# Reshaping a helical minibinder on a SpoIIE family phosphatase

The surface covered by this binder combined the exposed face of a helix, the neighboring strands and several loops, with hydrophobic and charged side chains lying close together. It belonged to a SpoIIE family protein phosphatase from Gammaproteobacteria, and the sequence used may be a single domain of that protein.

Target sequence: MRCSIRNRPFLDEAVSGDAIVCFEHEHWQLLAIIDGAGHGWDAHRLSVEMADYLERRSGIEAPQQMIQELHQLTMPSIGAAVSIVVIDTINNSLTFAGVGNVSAYLLGHKDHSFHSSDGSVGYNLRRITSEQQALLAGDCIVMHSDGIQSRFFTQFDESCKRLNPEDFVDYIFAHFAKEHDDASCLVYRY

Starting binder, a three-helix design of 63 residues: MSENELKRRLLYKGYSILEELYKKYKDNPEFIEIFKEVMKYQNRGKYEKAYKVYEKLLKEFFQ

Predicted starting complex, target first:
């Protein structure tokens, strides 16, 4: 998997309320960040329950369908922000859907910020929209929770596009991580 | 499935056990040292290393 991640708990909490998923199945690849509401063990428990479901699910589906499944599995709960990217390596495309404030970007042949729907998965789900983008070799996908400052997309150093995923994650944390939130980031190179 | 991906699945399946141990042993310095090492690796996606340390934690504290 061409993916690197970093996850950091809020302050003195033992665990992060965020969970990160990166895996492949046949020609499909799934990337997700789940940001459980709040922090500590309660948020962690919900986020990991959702991540475990995605990892054990029979196959990969459209992102908006998988988000609906997470909602049904975990309602009622404290809720989570969830963003999912599904990559089709045969058709060189990605499909995105997100609910809440987990950000996702395509950086490479074009720079694109994906739009998430309002709501909270497992608590109050609204209409989920999705979008598709073409992928070219060398394109990069960046996903992060709201513990990373959104100004990343407009202020990152363009030279970062040449970094391997692990160094890019470390750059993002060094320059854009907030101090007072769970923070998580995923970088994937196509 | 890579070994790292398999260990991620095992760590996620074990979250309730890890929480139970933390609540019981959070004031034990030996426990906390090992627990923090599990989290250090897990939080960087180094799941094989995290799981190896998690097995040590279970061996010392779960039984």
């Amino acid at each position: 998997m061409r993916c690197s991640i970093r996850n950091r708990p809020f302050l003195d909490e033992a665990v992060s309320g965020d969970a990160i998923v990166c895996f492949e199945h046949e020609h499909w690849q799934l990337l997700a960040i789940i940001d459980g509401a709040g922090h500590g063990w309660d948020a962690h428990r919900l986020s990991v329950e959702m991540a475990d479901y995605l990892e054990r699910r029979s196959g990969i589906e459209a992102p908006q369908q998988m988000i609906q499944e997470l909602h049904q599995l975990t309602m009622p709960s404290i809720g989570a922000a969830v963003s999912i990217v599904v990559i089709d390596t045969i058709n060189n495309s990605l499909t995105f859907a997100g609910v809440g404030n987990v950000s996702a970007y395509l950086l490479g042949h074009k720079d694109h910020s994906f739009h998430s729907s309002d709501g909270s998965v497992g608590y109050n789900l609204r209409r989920i929209t999705s979008e598709q983008q073409a992928l070219l070799a060398g394109d990069c996908i960046v996903m992060h929770s709201d513990g990373i400052q959104s100004r990343f997309f407009t202020q990152f150093d363009e030279s970062c596009k040449r970094l391997n995923p692990e160094d890019f994650v470390d750059y993002i944390f060094a320059h854009f991580a907030k101090e007072h939130d769970d923070a998580s980031c995923l970088v994937y190179r196509y | 499935m890579s070994e790292n991906e398999l260990k991620r699945r095992l760590l996620y399946k074990g979250y309730s056990i890890l929480e139970e141990l933390y609540k019981k042993y959070k004031d034990n310095p030996e426990f906390i040292e090992i627990f923090k090492e599990v989290m250090k690796y897990q939080n960087r996606g180094k799941y094989e290393k995290a799981y190896k340390v998690y097995e040590k934690l279970l061996k010392e504290f779960f039984q």

All structures and changes in binding described here came from computer predictions, with no laboratory measurement behind them.

At the start, the binder's helix 1 ran along target residues W41, R45, V48, A51 and E55. Its helix 2 met target W41 and A14, then reached toward R6, N7 and D170. Each candidate was made from the working design, meaning the best design up to that point, and was compared with it.

## Helix 3, the acidic patch and the binder's loop

The first candidate, Y51A, was predicted to be neutral. Position 51 lay in the binder's helix 3, where neither tyrosine nor alanine made a lasting contact with the target. Removing the ring took nothing directly from the interface, and the starting sequence remained the working design.

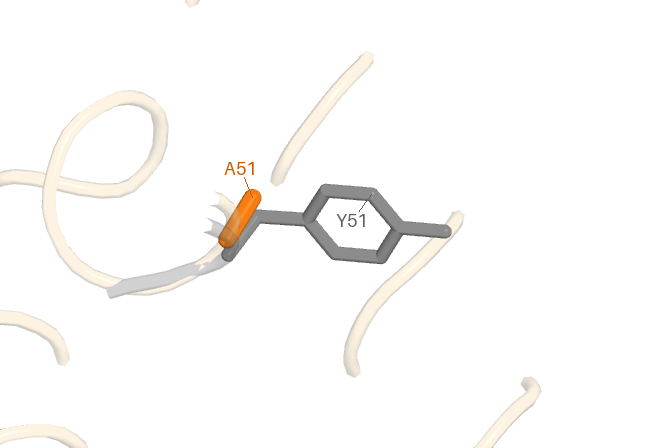
The binder's Y51A mutation, with the old side chain in gray and the new one in orange; target residues are blue in these close-ups, though none is near enough to appear here. In every panel, a dashed line is a polar contact in that particular model; the text counts only contacts that most of the models share.

The next candidate combined Y12R and Y25H, both in helix 1, and ranked better. Binder Y12 had rested against target V48, A51 and E55 while donating a hydrogen bond to the backbone of I20. Arginine kept that bond, lay against D52 and E55, and formed a salt bridge with E55. Position 25 stayed clear of the target with either side chain.

Elsewhere, binder R8 lost its hydrogen bond to the target C22 backbone, R9 no longer leaned on target E55, and K46 lost its salt bridge to target E166. A long, positive side chain plausibly suited the acidic patch well enough to outweigh these losses, although Y12R was never tested alone. Both mutations entered the working design.

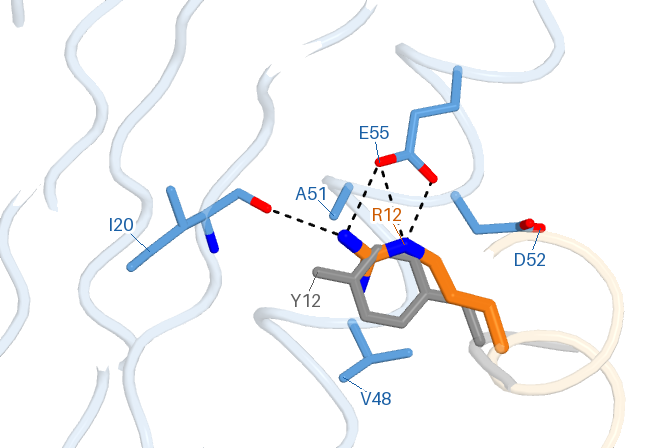
Y12R shown with target residues I20, V48, A51, D52 and E55.

K46R, in the loop after the binder's helix 2, left predicted affinity about the same. Lysine had by now only grazed target E166, whereas arginine formed a salt bridge with it. Such pairs can be worth little when water competes for both charges, which may explain the result. Lysine was retained.

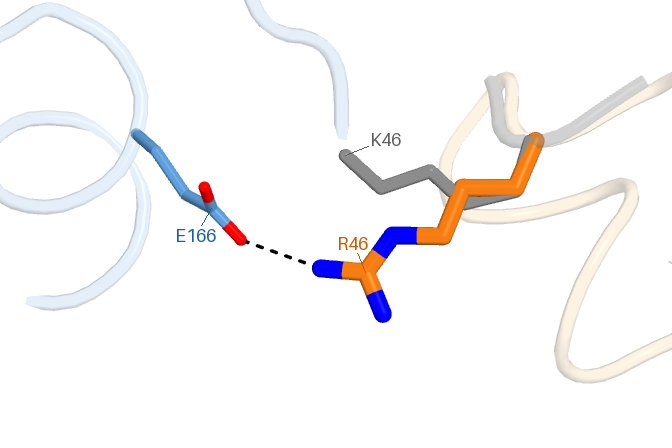
K46R shown with target residue E166.

## Around the target's W41, R45 and V48

Pairing E5I in helix 1 with F35M in helix 2 was computed to be strongly unfavorable. Binder E5 had only brushed target E24, and isoleucine made no persistent contact. Binder F35 had nestled against target A14 and W41, but methionine kept only A14.

Binder R8 and N43 gained hydrogen bonds to the target backbone at C22 and N7, respectively, and K46 regained its salt bridge, yet these did not rescue the candidate. Replacing a rigid aromatic ring beside tryptophan with a flexible chain was a likely cost, though E5I may have contributed. Neither mutation was kept.

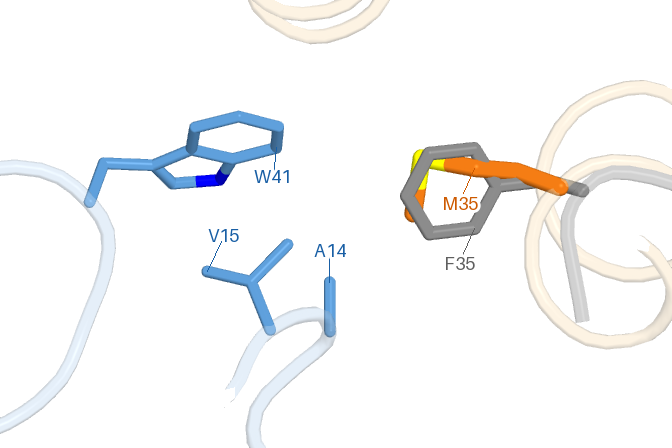
F35M shown with target residues A14, V15 and W41.

With Y15V in helix 1, predicted affinity was higher. In the working design, the tyrosine had lain against target H44 and V48, while the much smaller valine touched only V48. At the same time, binder R12 came to rest against target A51, and the salt bridge from binder K46 to target E166 returned.

One reading is that a compact hydrophobic group let helix 1 settle more comfortably against the target helix. Because the mutation came alone, the gain could be assigned to it, even though the position itself gave up a contact. V15 was carried forward.

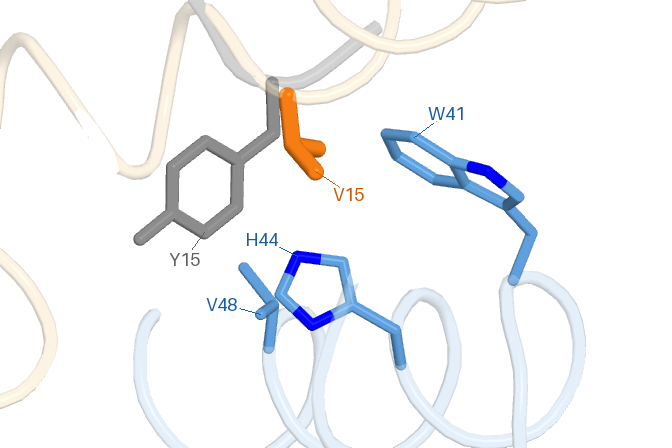
Y15V shown with target residues W41, H44 and V48.

S16Y, at the adjacent binder position, made no appreciable difference to the ranking. Serine had not engaged the target, and tyrosine reached across to lie against target R45. Aromatic rings can interact favorably with arginine, but this added contact brought no predicted benefit, so serine stayed.

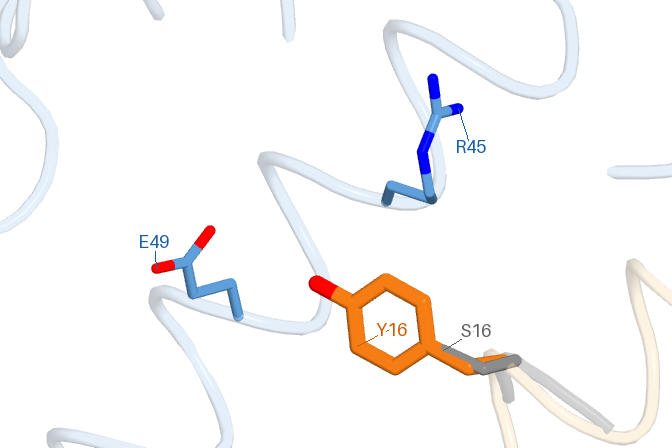
S16Y shown with target residues R45 and E49.

## The binder's loop and helix 2

K46V was computed to be neutral. Valine, short and uncharged, gave up the salt bridge between the binder's loop and target E166 and made no stable contact in its place. Together with K46R, this suggested that the bridge mattered little, since neither forming nor removing it moved the ranking. The working design was unchanged.

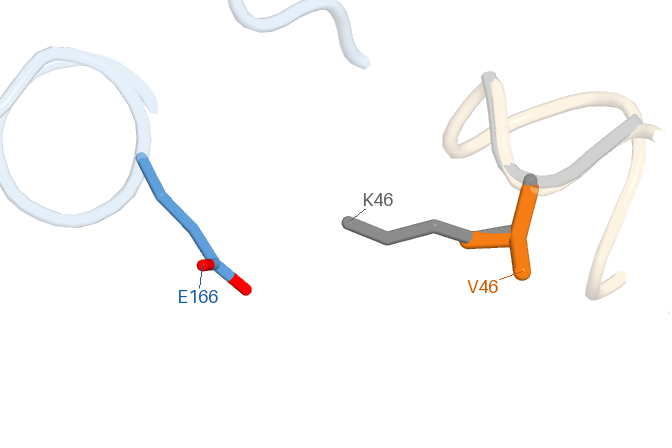
K46V shown with target residue E166.

M39I, in helix 2, was predicted to be deleterious. Binder M39 had sat against V15 in a target loop, whereas isoleucine only skimmed A14 and V15. A new hydrogen bond from binder N43 to the backbone of target N7 did not compensate. Although the two side chains are similar in size, isoleucine branches near the backbone and probably could not follow the surface as the longer, more flexible methionine did. The candidate was dropped.

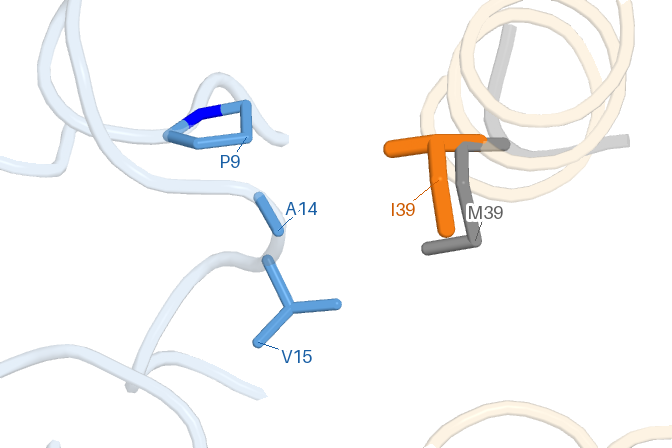
M39I shown with target residues P9, A14 and V15.

A candidate carrying E19S in helix 1 and R44H in helix 2 ranked far worse. Binder E19 had lain against target W41 and R45 and formed a salt bridge with R45. Serine still touched W41 but offered R45 only a hydrogen bond. Binder R44 had paired with target D170 while resting against the like-charged R6. Histidine stayed against R6 and hydrogen-bonded to it, but lost D170.

Charge pairing thus gave way to hydrogen bonding at both positions. That probably explained the decline, although the cost could not be divided between the mutations. Both were discarded.

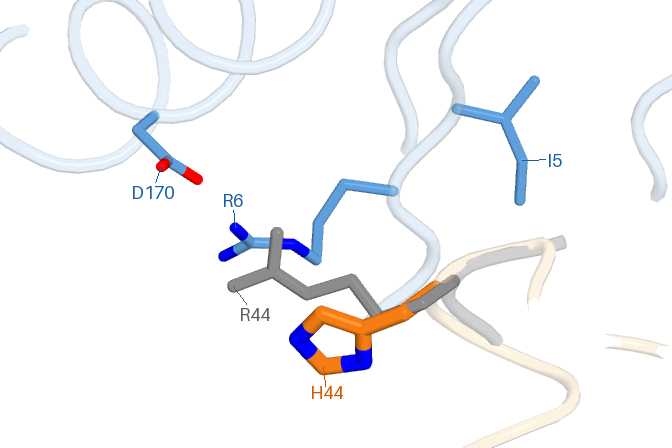
R44H shown with target residues I5, R6 and D170.

Predicted affinity was lower with Q42M and R44Y together. At binder position 42, glutamine and methionine alike made only glancing contact with target I5. Tyrosine at position 44 remained against target R6 and removed the proximity of like charges, but it could not form the salt bridge to D170. As with histidine, the result suggested that pairing with D170 was worth more than relief from repulsion, though an effect of Q42M could not be excluded. The working design kept Q42 and R44.

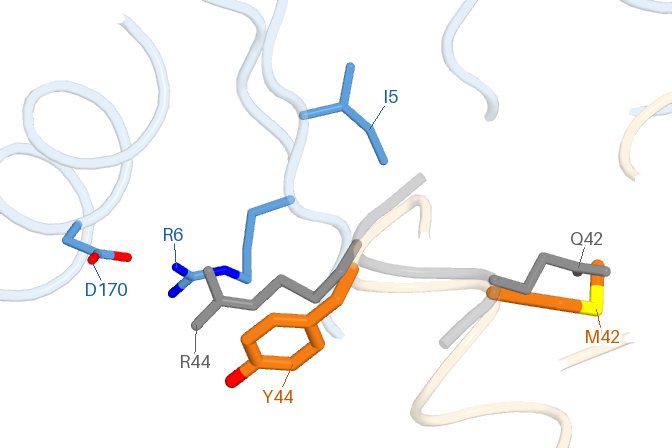
R44Y and Q42M shown with target residues I5, R6 and D170.

## Helices 1 and 3

R8K and Y22Q, both in helix 1, were together predicted to be neutral. Lysine reproduced the arginine's close contact and salt bridge with target E55. Glutamine occupied the tyrosine's place against target A14 and W41 and added a hydrogen bond to W41. Meanwhile, binder E5 drew near the like-charged target E55, and binder R12 slipped away from target A51.

The main interactions survived at both mutated positions, which may explain the tolerance, although opposing effects could also have canceled. The pair was not adopted.

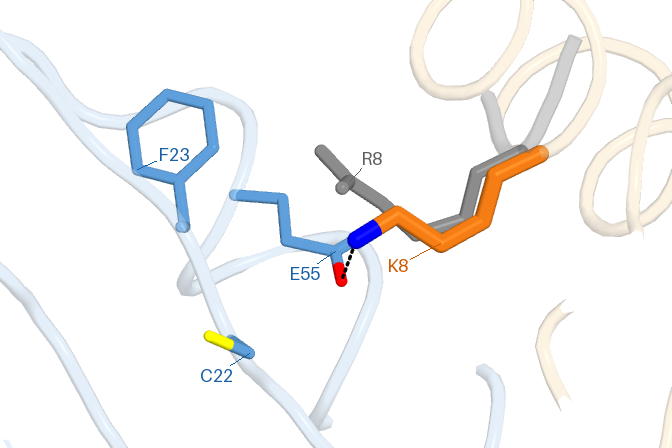
R8K shown with target residues C22, F23 and E55.

The combination of K7G in helix 1 and V53A in helix 3 was computed to be favorable. Neither binder position had a sustained contact with the target before or after. Binder R12 lost its close packing against target E55 while keeping the salt bridge, and the K46 bridge to target E166 disappeared again.

The contacts did not explain this gain. A subtle adjustment of the helical bundle was possible, but glycine usually destabilizes helices, so the result offered no general rule. Both mutations joined the working design.

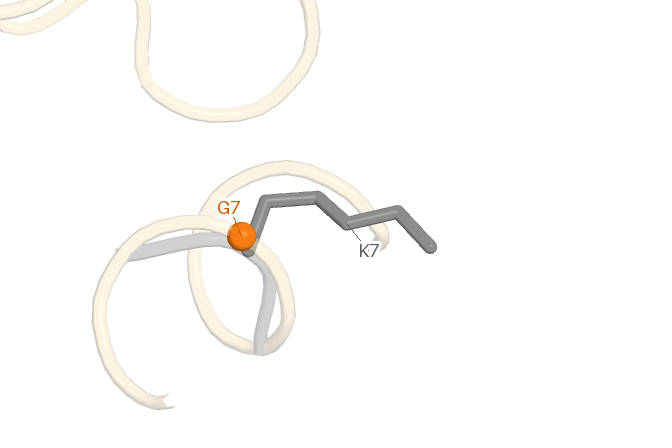
K7G, with no target residue close enough to be drawn.

## Helix 2 against the target's loops and strand

M39W with Q42M was predicted to be strongly deleterious. In this working design, binder M39 only lightly touched target A14 and V15, while tryptophan pressed against V15 and H44. Binder Q42 had brushed target I5 and H44, and methionine brushed only I5. Binder N43 gained a hydrogen bond to the target N7 backbone, but binder L18 lost its contact with target W41.

The bulky indole may have wedged itself in at the expense of neighboring packing. Q42M had now appeared in two candidates that ranked worse, however, so tryptophan could not take all the blame. Neither mutation was retained.

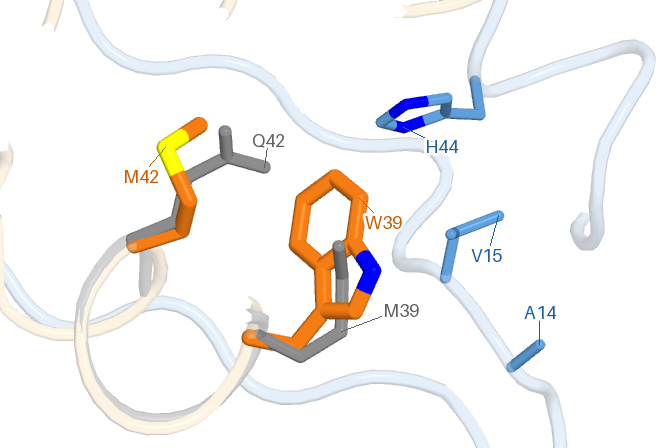
M39W and Q42M shown with target residues A14, V15 and H44.

Predicted affinity fell sharply when F35M was combined with N43Q. This time, methionine at binder position 35 kept target W41 and lost A14. Glutamine at position 43 preserved the backbone-to-backbone hydrogen bond with target N7 and extended its contacts from N7 to target R8 and P9.

In both candidates containing F35M, methionine covered only part of the surface that phenylalanine had bridged. That pointed toward a need for the ring, although neither candidate isolated it and the longer glutamine might also have fitted poorly. The working design stayed as it was.

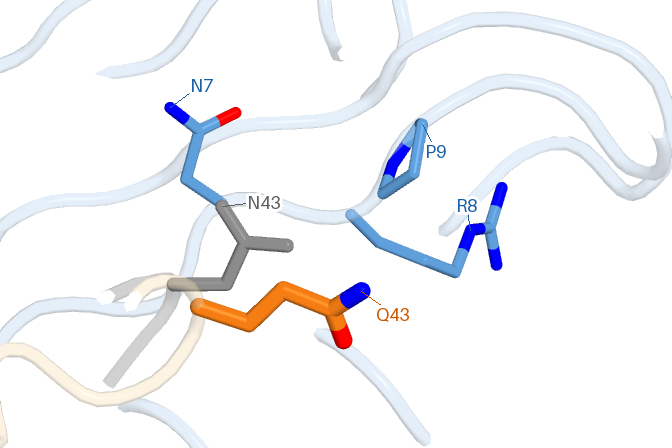
N43Q shown with target residues N7, R8 and P9.

## Charged side chains on helices 1 and 2

E20D in helix 1 and K40R in helix 2 gave a candidate that ranked level with the working design. Each mutation preserved charge, and neither binder position engaged the target in its old or new form. With no evident change at the interface, the neutral prediction was unsurprising, and the pair was set aside.

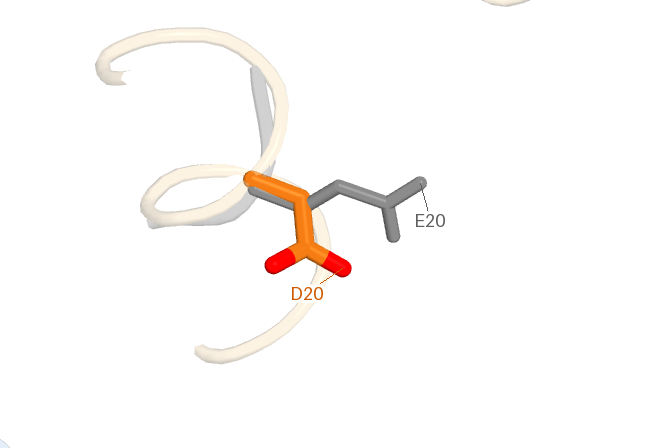
E20D, with no target residue near enough to be shown.

K13A, in helix 1, was predicted to have essentially no effect. Binder K13 had been near the like-charged target R56 in the starting complex, but it had no consistent contact in the working design. Alanine made only a faint contact with R56. There was apparently little repulsion left to relieve, and lysine was kept.

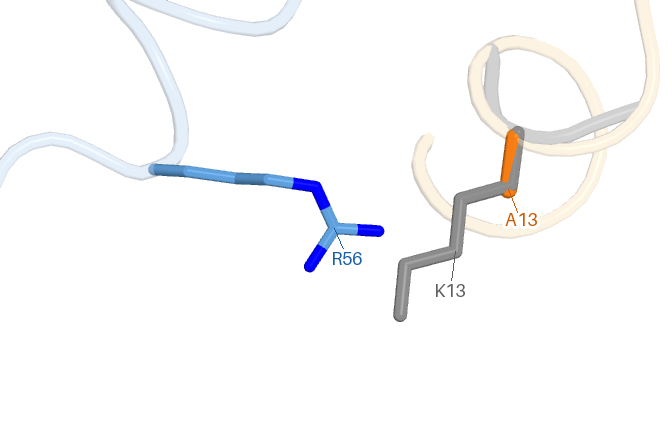
K13A shown with target residue R56.

## The final interface

The best design overall carried K7G, Y12R, Y15V, Y25H and V53A. It ranked far better than the starting design, and its interface was predicted with confidence.

Final binder sequence: MSENELGRRLLRKGVSILEELYKKHKDNPEFIEIFKEVMKYQNRGKYEKAYKAYEKLLKEFFQ

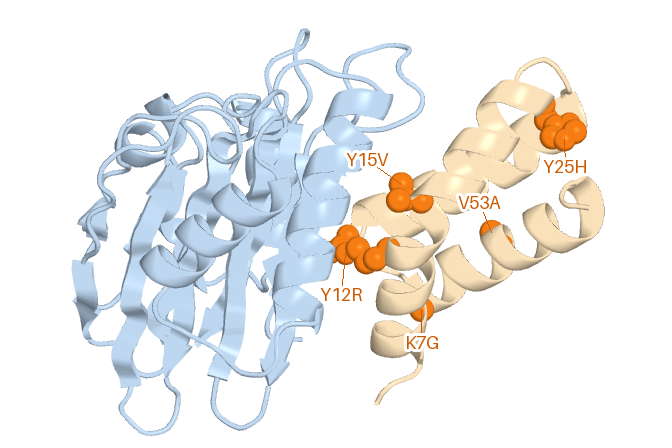
The whole final complex, with the target in pale blue, the binder in pale orange and the side chains that differ from the start as orange spheres.

On helix 1, the predictions favored positive side chains at binder positions 8 and 12, facing target E55. Arginine suited position 12, where it also hydrogen-bonded to the target I20 backbone and lay along V48, A51 and D52. Position 8 appeared to accept lysine as well. Against target V48, a compact valine at binder position 15 was preferred to tyrosine.

Target W41 was surrounded by binder L18, E19, Y22 and F35. The predictions favored keeping phenylalanine at position 35 to span target A14 and W41, while position 22 seemed to tolerate glutamine. They also favored an acidic residue at position 19 for target R45 and arginine at position 44 for target D170, although the evidence for all these positions came from paired mutations. Binder N43 supplied a backbone hydrogen bond to target N7, and flexible methionine was the best of the residues tried at position 39.

The changes to avoid, by these predictions, were branching or added bulk at binder position 39, loss of the ring at 35, and loss of charge at 19 and 44, with methionine at 42 also suspect. Extra contacts from binder positions 16 and 46 brought no computed gain. The predictions favored well-fitted side chains around target W41 and V48, supported by complementary charges at E55, R45 and D170.